Designing an antibody Fv against a streptococcal HicB antitoxin

The target is a HicB family antitoxin from a type II toxin-antitoxin system of Streptococcus, and the sequence used may be a single domain of it. The binding site spans strands, helices and neighbouring loops, mixing hydrophobic patches with several acidic side chains.

Target sequence: MIKNYPAIFHNEANGRYWVEFPDFAGGTQGDNLEEARRNAKEFLSGVLETYYIEKMPLPDPSNLDTLCTCDGHVEFVEV

Starting design: VH: QVQLVQSGAEVKKPGSSVKVSCKASGYRFRVFPIHWVRQAPGQGLEWMGEIQPSSGFTDYNQRFKGRVTITADESTSTAYMELSSLRSEDTAVYYCARLAYLRGKLDVIWGQGTLVTVSS VL: DIVMTQTPLSLSVTPGQPASISCRSSQSLLRSNGDTNLHWYLQKPGQSPQLLIYEVSNRASGVPDRFSGSGSGTDFTLKISRVEAEDVGVYYCMQDLRRRLTFGQGTKLEIK

Folding the sequences together gives this model.
């Protein structure tokens, strides 16, 4: 099944990104946006697999309305 | 059981390098970052860097200025931290740790620590 | 980097008495989802650090209820309602807001 969760991409002053997944209280990083996107897919895929193996219920994806995106932009990550 | 088991204590001369291993078991190694944290005698905890094993992405504390290299081998579920150009102030216990947020809870596992002594 | 400042750095407590440790961060530790990335660890003599409190006030598994955490924004407190001999060690606050971990200096707790 396709799973789709919001991720907040924060651009740091040095051009690097850190990526926040509100629904999993975790995330990843990248040296540029394209790398951050790839790493975000890898991170989400791994976490969802862990939930599946451990038989944990998946959280519902957060609505954009409920998030403080602050200085970041949102992309939905699909795996 | 989730475990991080580190390599044994080492004695090194100034100017050399050390490579500490951290073998993970009981969880999916590739999924969660491994952090490296050191503690000099009588001092606090200092973050050295992290690696995400699935992508190989690393982030380092600039205080080490390229002297630290963190790697991971998925086939053996082992992370490594290499510190080069050793100085006496690098004498410390070196820890690996895995931080994971699962079901909104922080789950942390620490390795047992590896003492590295740098002396002439 | 986010700087974490602990006070006091040393604490000597009679068994059964309360203890309180403060931690201040150089910037807010609030995440997008409303959680706050401030955690407390205890390092007992000769051991690795162990998680006590995560996200300000949640006790980790197996941690006695005499440990409690509070605070918000940049100011946080760990309290021990009745100190026991097994509580001896060094207490650290830690933040992981932007993947880069930073720790307070540590507070050494001793028994009188």
């Amino acid at each position: 099944m396709i799973k789709n969760y919001p991720a907040i991409f924060h651009n740091e002053a040095n051009g690097r990104y850190w990526v926040e997944f509100p629904d999993f209280a975790g995330g990843t990083q990248g040296d540029n946006l394209e790398e951050a996107r790839r790493n975000a897919k890898e991170f989400l895929s791994g976490v969802l697999e862990t939930y599946y193996i451990e038989k944990m219920p998946l959280p519902d994806p957060s609505n954009l309305d409920t998030l403080c995106t602050c200085d970041g932009h949102v992309e939905f990550v699909e795996v | 059981q989730v475990q991080l088991v580190q390599s044994g204590a080492e004695v090194k001369k100034p100017g050399s390098s050390v490579k500490v291993s951290c073998k993970a078991s009981g969880y999916r190694f590739r999924v969660f970052p491994i952090h490296w944290v050191r503690q000099a005698p009588g001092q606090g905890l200092e973050w050295m860097g992290e690696i995400q094993p699935s992508s190989g992405f690393t982030d380092y504390n600039q205080r080490f200025k390229g002297r630290v290299t963190i790697t991971a081998d998925e086939s053996t579920s082992t992370a490594y931290m290499e510190l080069s150009s050793l100085r006496s102030e690098d004498t410390a216990v070196y820890y690996c740790a895995r931080l994971a947020y699962l079901r909104g809870k922080l789950d942390v596992i620490w390795g047992q620590g590896t003492l590295v002594t740098v002396s002439s | 980097d986010i700087v974490m400042t602990q006070t006091p750095l040393s604490l000597s407590v009679t068994p059964g008495q309360p203890a309180s440790i403060s931690c201040r961060s150089s910037q807010s530790l609030l995440r997008s989802n409303g959680d706050t990335n401030l955690h407390w660890y205890l390092q007992k003599p000769g051991q690795s650090p162990q998680l006590l409190i995560y996200e300000v006030s949640n006790r980790a598994s197996g941690v006695p209820d005499r440990f409690s955490g509070s605070g918000s924004g940049t100011d946080f407190t760990l309290k021990i309602s009745r100190v026991e001999a097994e509580d001896v060690g060094v207490y650290y606050c830690m933040q992981d807001l932007r993947r880069r971990l930073t720790f307070g200096q540590g507070t050494k707790l001793e028994i009188k």

All structures and binding outcomes here come from prediction, and none has been measured. Binder residues are marked VH or VL and numbered sequentially along each chain, while unmarked residues belong to the target. Each step makes two changes to the running best, initially the starting design, and is compared with it.

Step 1. What do VH S55F and VL S32T do? Result: Predicted binding is weaker, and the starting design stays. VH Ser55 lies at the edge of Asn39, while VL Ser32 hydrogen bonds to Glu20 through both side chain and backbone, and pairs its backbone with that of Cys68. The variant cannot be placed reliably on the target, so its contacts offer no explanation.

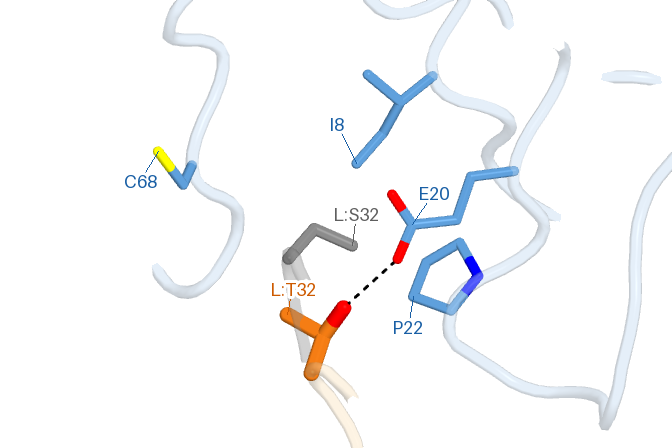
VL S32T near Ile8, Glu20, Pro22 and Cys68, with the old side chain gray, the new one orange and target residues blue. The close-ups each come from a single predicted structure, whose polar contacts are dashed; a bond that most other predictions lack is treated as absent in the text.

Step 2. How does the design fare with VH Y101L and VL R99N? Result: Predicted binding is much stronger, and both changes are kept. VH Leu101 rests against Ala25 as the tyrosine did, and VL Asn99 contacts Trp18 where the arginine met Gly27. Arg16 gains contacts with VH Phe57 and the VH Thr58 backbone, and is no longer close to VL Arg100. Relief of charge repulsion may contribute, though neither change can be credited alone.

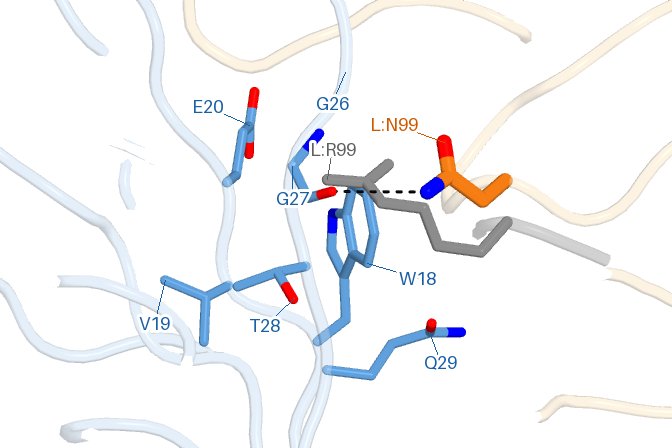
VL R99N beside Trp18, Glu20, Gly27 and Thr28.

Step 3. What follows from VH R28L and VH R103G? Result: Predicted binding is improved, making this the running best. VH Leu28 lies against Gly46 and Glu49, and the salt bridge to Glu49 passes from VH Arg28 to VH Arg30. Where VH Arg103 only grazed Met56, the glycine backbone hydrogen bonds to Tyr51. These gains appear to outweigh the loss of polar contacts from VL Arg31 to Glu20, Phe21 and Phe24.

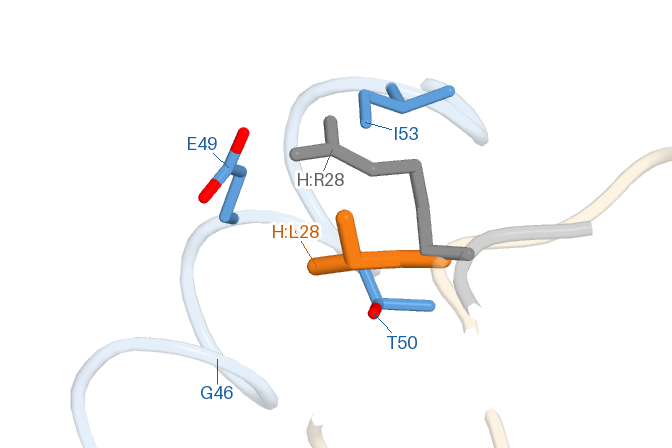
VH R28L with Gly46, Glu49, Thr50 and Ile53.

Step 4. What about VH L28D with VH R30S? Result: Predicted binding is greatly reduced, so neither is kept. VH Asp28 replaces the leucine's packing with a negative charge near Glu49, and VH Ser30 gives up the salt bridge to that same residue. Together they probably turn local attraction into repulsion.

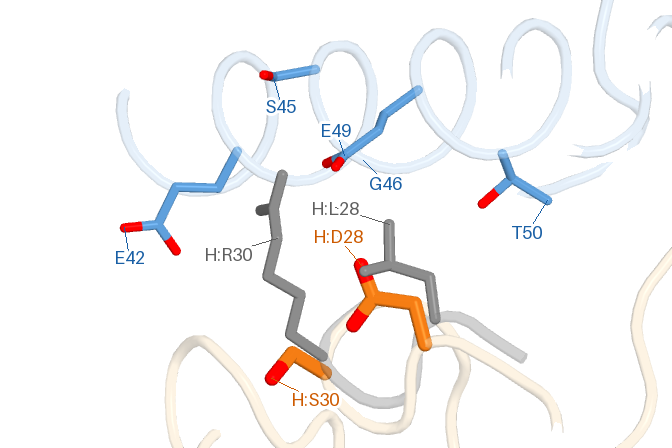
VH L28D and VH R30S near Glu42, Gly46 and Glu49.

Step 5. What is the effect of VL S32K and VL N33T? Result: The pair gives much weaker predicted binding and is dropped. VL Lys32 reaches His10 and forms a salt bridge with Asp71, but the serine's hydrogen bonds to Glu20 and Cys68 disappear. VL Thr33 settles against Pro22, which the asparagine only brushed. The new contacts seem a poor exchange for those bonds.

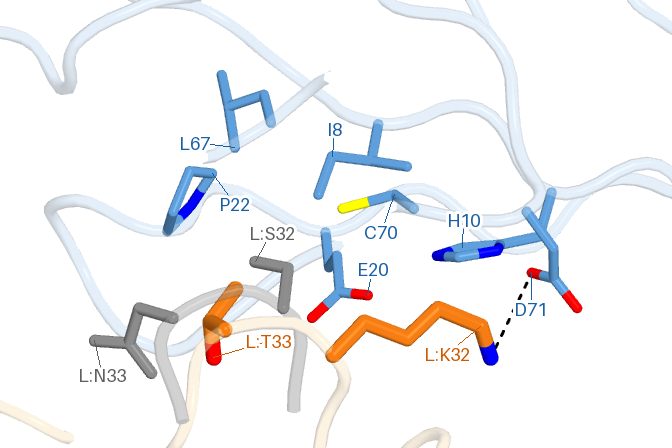
VL S32K and VL N33T with His10, Glu20, Pro22 and Asp71.

Step 6. How do VH Q52R and VL S32L compare with the running best? Result: Predicted binding is sharply reduced, and the running best stands. VH Arg52 keeps the glutamine's bond to the Gly27 backbone but trades its Thr28 contacts for Phe43. VL Leu32 touches Ile8 and Cys68 without making any of the serine's hydrogen bonds, and VL Asn99 loses Trp18 and Gly27. Either change could be responsible.

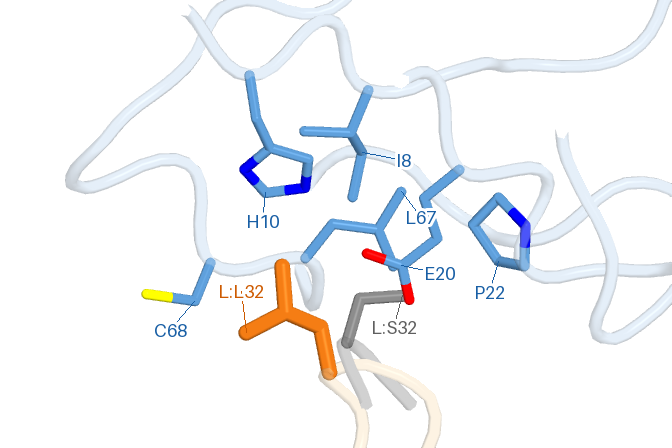
VL S32L among Ile8, Glu20, Pro22 and Cys68.

Step 7. What happens with VH L102I and VL R31G? Result: Both are discarded, as predicted binding is far weaker. VH Ile102 contacts Met56 and Pro57 where the leucine met Thr50 and Met56, and VL Gly31 has no side chain to lay against Ala25. The salt bridges from VH Arg30 to Glu49 and VH Asp59 to Arg16 also break, suggesting a shift across the interface.

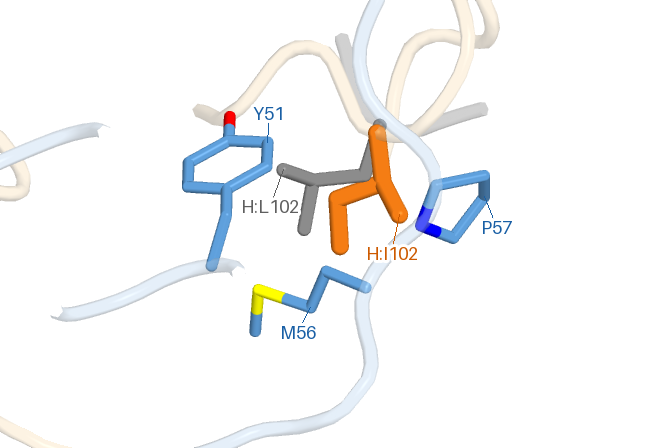
VH L102I near Tyr51, Met56 and Pro57, with the old binder laid onto the new pose.

Step 8. Where do VH V31T and VL S32Y lead? Result: Predicted binding is reduced, and neither carries forward. VH Thr31 adds a hydrogen bond to the Gly46 backbone and exchanges the valine's Phe43 contact for Val47. VL Tyr32 covers Ile8, Glu20 and Cys68 but lacks the serine's hydrogen bonds, which is plausibly the greater cost.

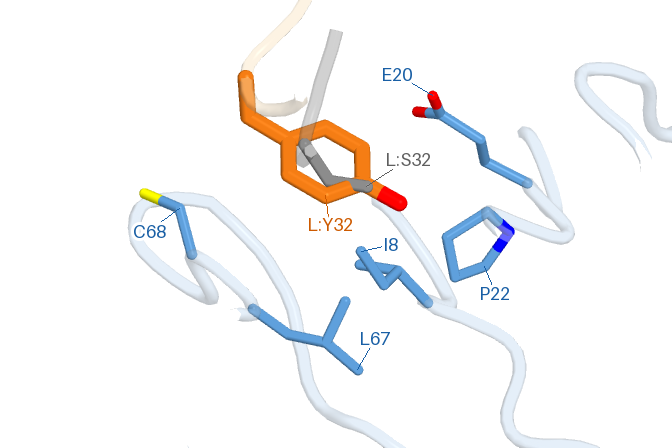
VL S32Y beside Ile8, Glu20 and Cys68.

Step 9. What comes of VH Q52T and VL R31N? Result: Predicted binding is essentially unchanged, so the running best stays. The shorter VH Thr52 loses the hydrogen bonds to Gly27 and Thr28, and VL Asn31 leaves Ala25. Those contacts may be dispensable, or offset by new ones from VH Val31 to Glu42 and VL Asn33 to the Pro22 backbone.

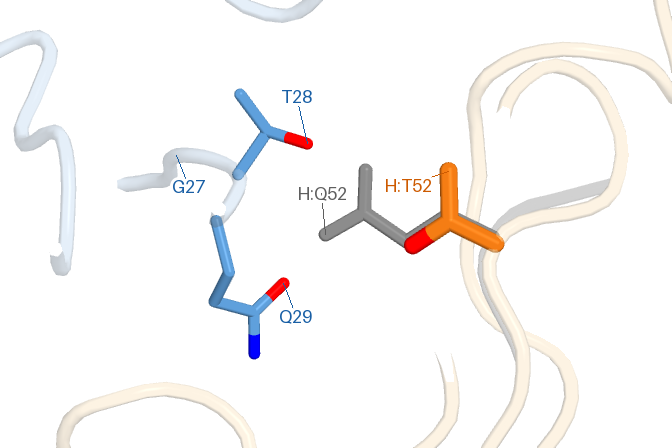
VH Q52T with Gly27, Thr28 and Gln29.

Step 10. How does the design respond to VH R30H and VH S54W? Result: There is a large reduction in predicted binding, and the pair is set aside. VH Trp54 lies against Glu42 and Phe43, where the serine scarcely reached Glu42. VH His30, shorter than arginine and mostly neutral, loses the Glu49 salt bridge. That loss is a likely cause, though the tryptophan's bulk may also matter.

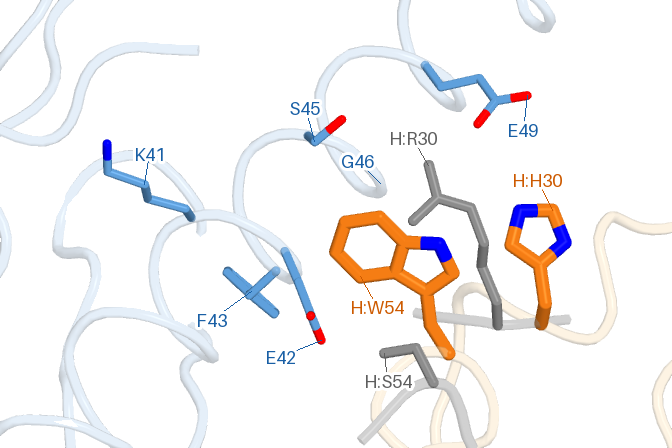
VH S54W and VH R30H near Glu42, Phe43 and Glu49.

Step 11. What do VH F32W and VH L101Y do? Result: Predicted binding is stronger, and this becomes the running best. VH Trp32 keeps the phenylalanine's contact with Thr50 but not Val47, while VH Tyr101 sits on Ala25 as the leucine did. VH Leu28 gains Ile53, yet VH Leu102 loosens from Thr50 and Met56. The contacts do not clearly explain the gain.

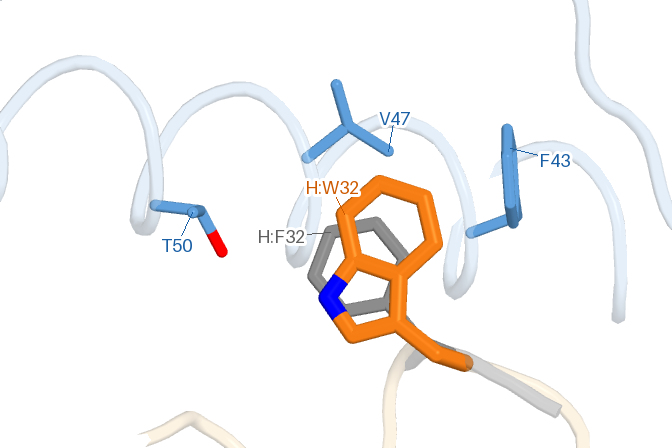
VH F32W with Phe43, Val47 and Thr50.

Step 12. What about VH L102F with VL S32I? Result: Predicted binding is weaker, so both are dropped. VH Phe102 fits against Thr50, Tyr51, Glu54 and Met56, a patch the leucine only skimmed. VL Ile32 adds packing and keeps the backbone bond to Glu20, but loses the side-chain bond and the backbone pairing with Cys68. More contact apparently does not replace those specific bonds.

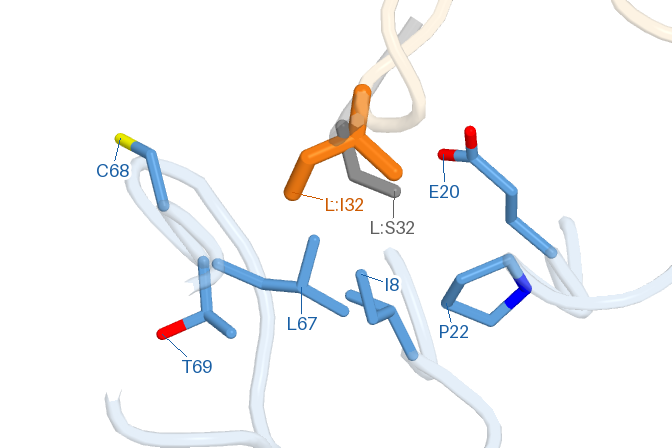
VL S32I among Ile8, Glu20, Pro22 and Cys68.

Step 13. What follows from VH Y101F and VH G103R? Result: Predicted binding is greatly reduced, and the running best holds. VH Phe101 preserves the Ala25 contact. VH Arg103 gains a salt bridge to Glu54 and touches Met56, but loses the glycine's backbone bond to Tyr51. Together with step 3, this suggests that arginine suits the position poorly, although neither step isolates it.

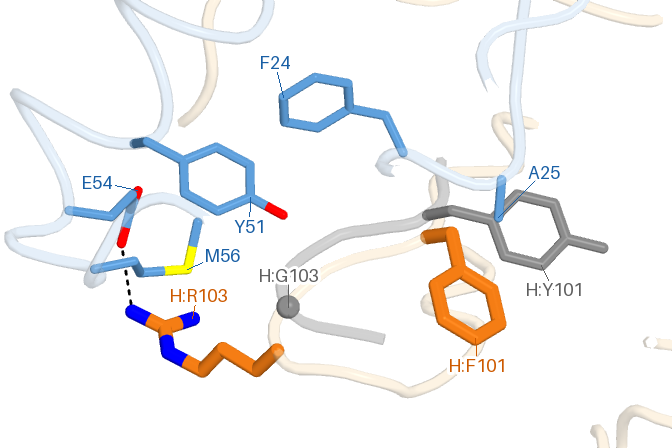
VH G103R and VH Y101F with Ala25, Tyr51, Glu54 and Met56.

Step 14. What is the effect of VH E50R and VH Y101N? Result: The pair leaves predicted binding about the same and is not adopted. VH Arg50 hydrogen bonds to Gln29, which the glutamate hardly reached. VH Asn101 still contacts Ala25, so an aromatic ring appears unnecessary for that contact.

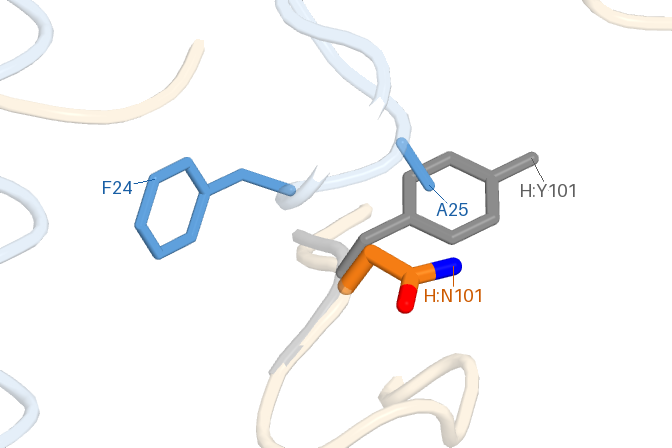
VH Y101N beside Phe24 and Ala25.

Step 15. How do VH V31N and VL S32W fare? Result: Predicted binding is much weaker, and neither is retained. VH Asn31 bonds to the Gly46 backbone but loses Val47. VL Trp32 spreads over Ile8, Pro22, Thr66 and Leu67, keeping only the backbone bond to Glu20 from the serine's network. The salt bridge from VH Arg30 to Glu49 also goes, which may deepen the loss.

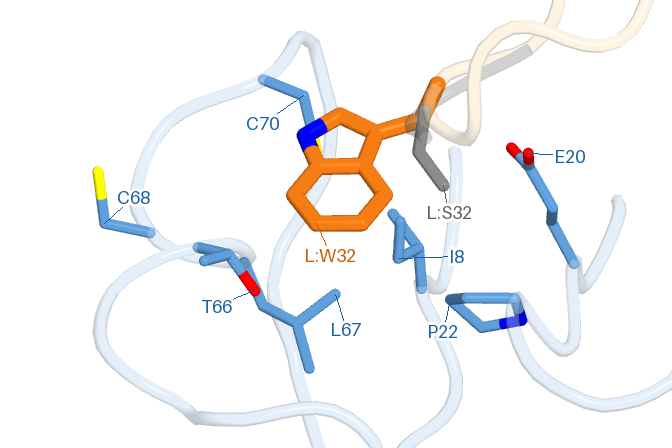
VL S32W near Ile8, Glu20, Pro22, Thr66 and Leu67.

Step 16. What happens with VH Y101P and VL R31K? Result: Predicted binding is reduced, leaving the running best in place. Both original side chains rested on Ala25, whereas VH Pro101 makes no lasting contact and VL Lys31 only brushes Glu20 and Ala25. VH Gly103 also loses its bond to Tyr51, perhaps because proline constrains the loop backbone.

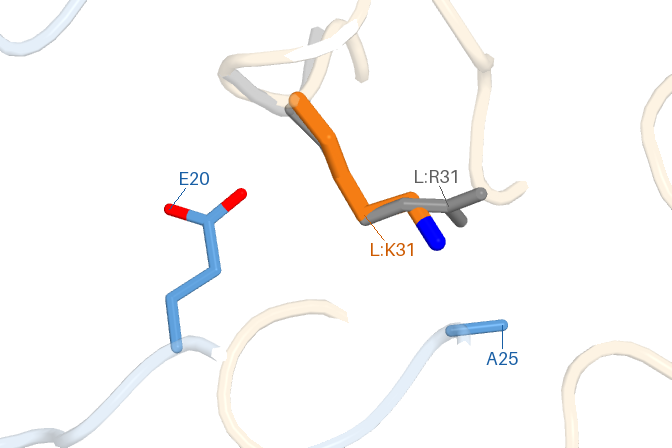
VL R31K with Glu20 and Ala25.

Step 17. What comes of VH Q52I and VH G103L? Result: Predicted binding is effectively unchanged, and the changes are not kept. VH Ile52 contacts Thr28 as the glutamine did. VH Leu103 preserves the backbone bond to Tyr51 and adds packing against Tyr51, Met56 and Pro57, so the position does not appear to require glycine.

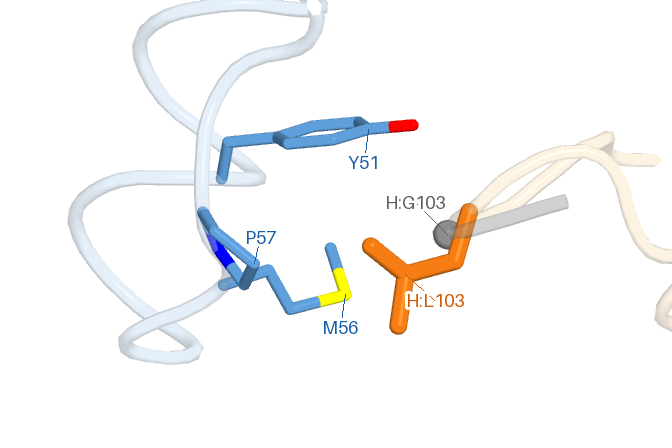
VH G103L beside Tyr51, Met56 and Pro57.

The best design overall is the one from step 11, with much stronger predicted binding than the start and a confidently modelled interface. It carries VH R28L, VH F32W, VH R103G and VL R99N, with VH position 101 back at tyrosine.

Final design: VH: QVQLVQSGAEVKKPGSSVKVSCKASGYLFRVWPIHWVRQAPGQGLEWMGEIQPSSGFTDYNQRFKGRVTITADESTSTAYMELSSLRSEDTAVYYCARLAYLGGKLDVIWGQGTLVTVSS VL: DIVMTQTPLSLSVTPGQPASISCRSSQSLLRSNGDTNLHWYLQKPGQSPQLLIYEVSNRASGVPDRFSGSGSGTDFTLKISRVEAEDVGVYYCMQDLRNRLTFGQGTKLEIK

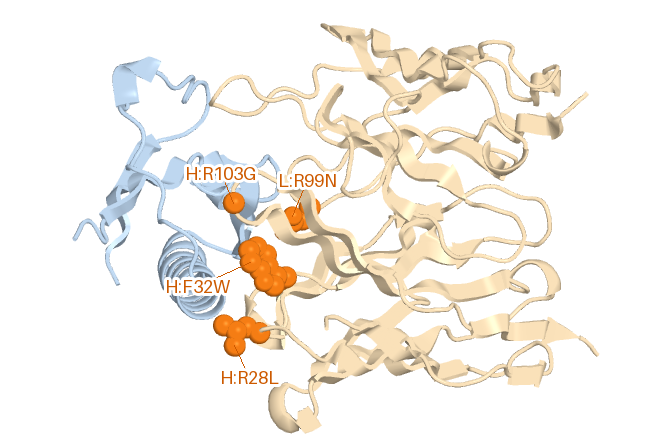
The whole final complex, with the target pale blue, the binder pale orange and side chains that differ from the start as orange spheres.

What does this target want from a binder? Because changes come in pairs, preferences at single positions are inferences. The predictions most consistently favor two polar anchors. One is a small serine at VL 32, bonded to Glu20 and Cys68: every variant replacing it, even with threonine, has weaker predicted binding. The other is VH Arg30, whose salt bridge to Glu49, once formed, is never lost without a large predicted drop.

Around these anchors, the predictions favor hydrophobic VH Leu28, Val31 and Trp32 along the target helix from Gly46 to Ile53. On the strands, they favor aromatic VH Phe57 and acidic VH Asp59 at Arg16, neutral VL Asn99 at Trp18, and VL Arg98 reaching His10, Trp18 and Glu12. Glycine or leucine at VH 103 supports the backbone bond to Tyr51. VH 52 accepts glutamine, threonine or isoleucine, and VH 101 can meet Ala25 with tyrosine, leucine or asparagine.

The predictions argue against an acidic side chain near Glu49, arginine at VH 103, proline at VH 101, and extra bulk at VL 32 that gains packing at the expense of hydrogen bonds.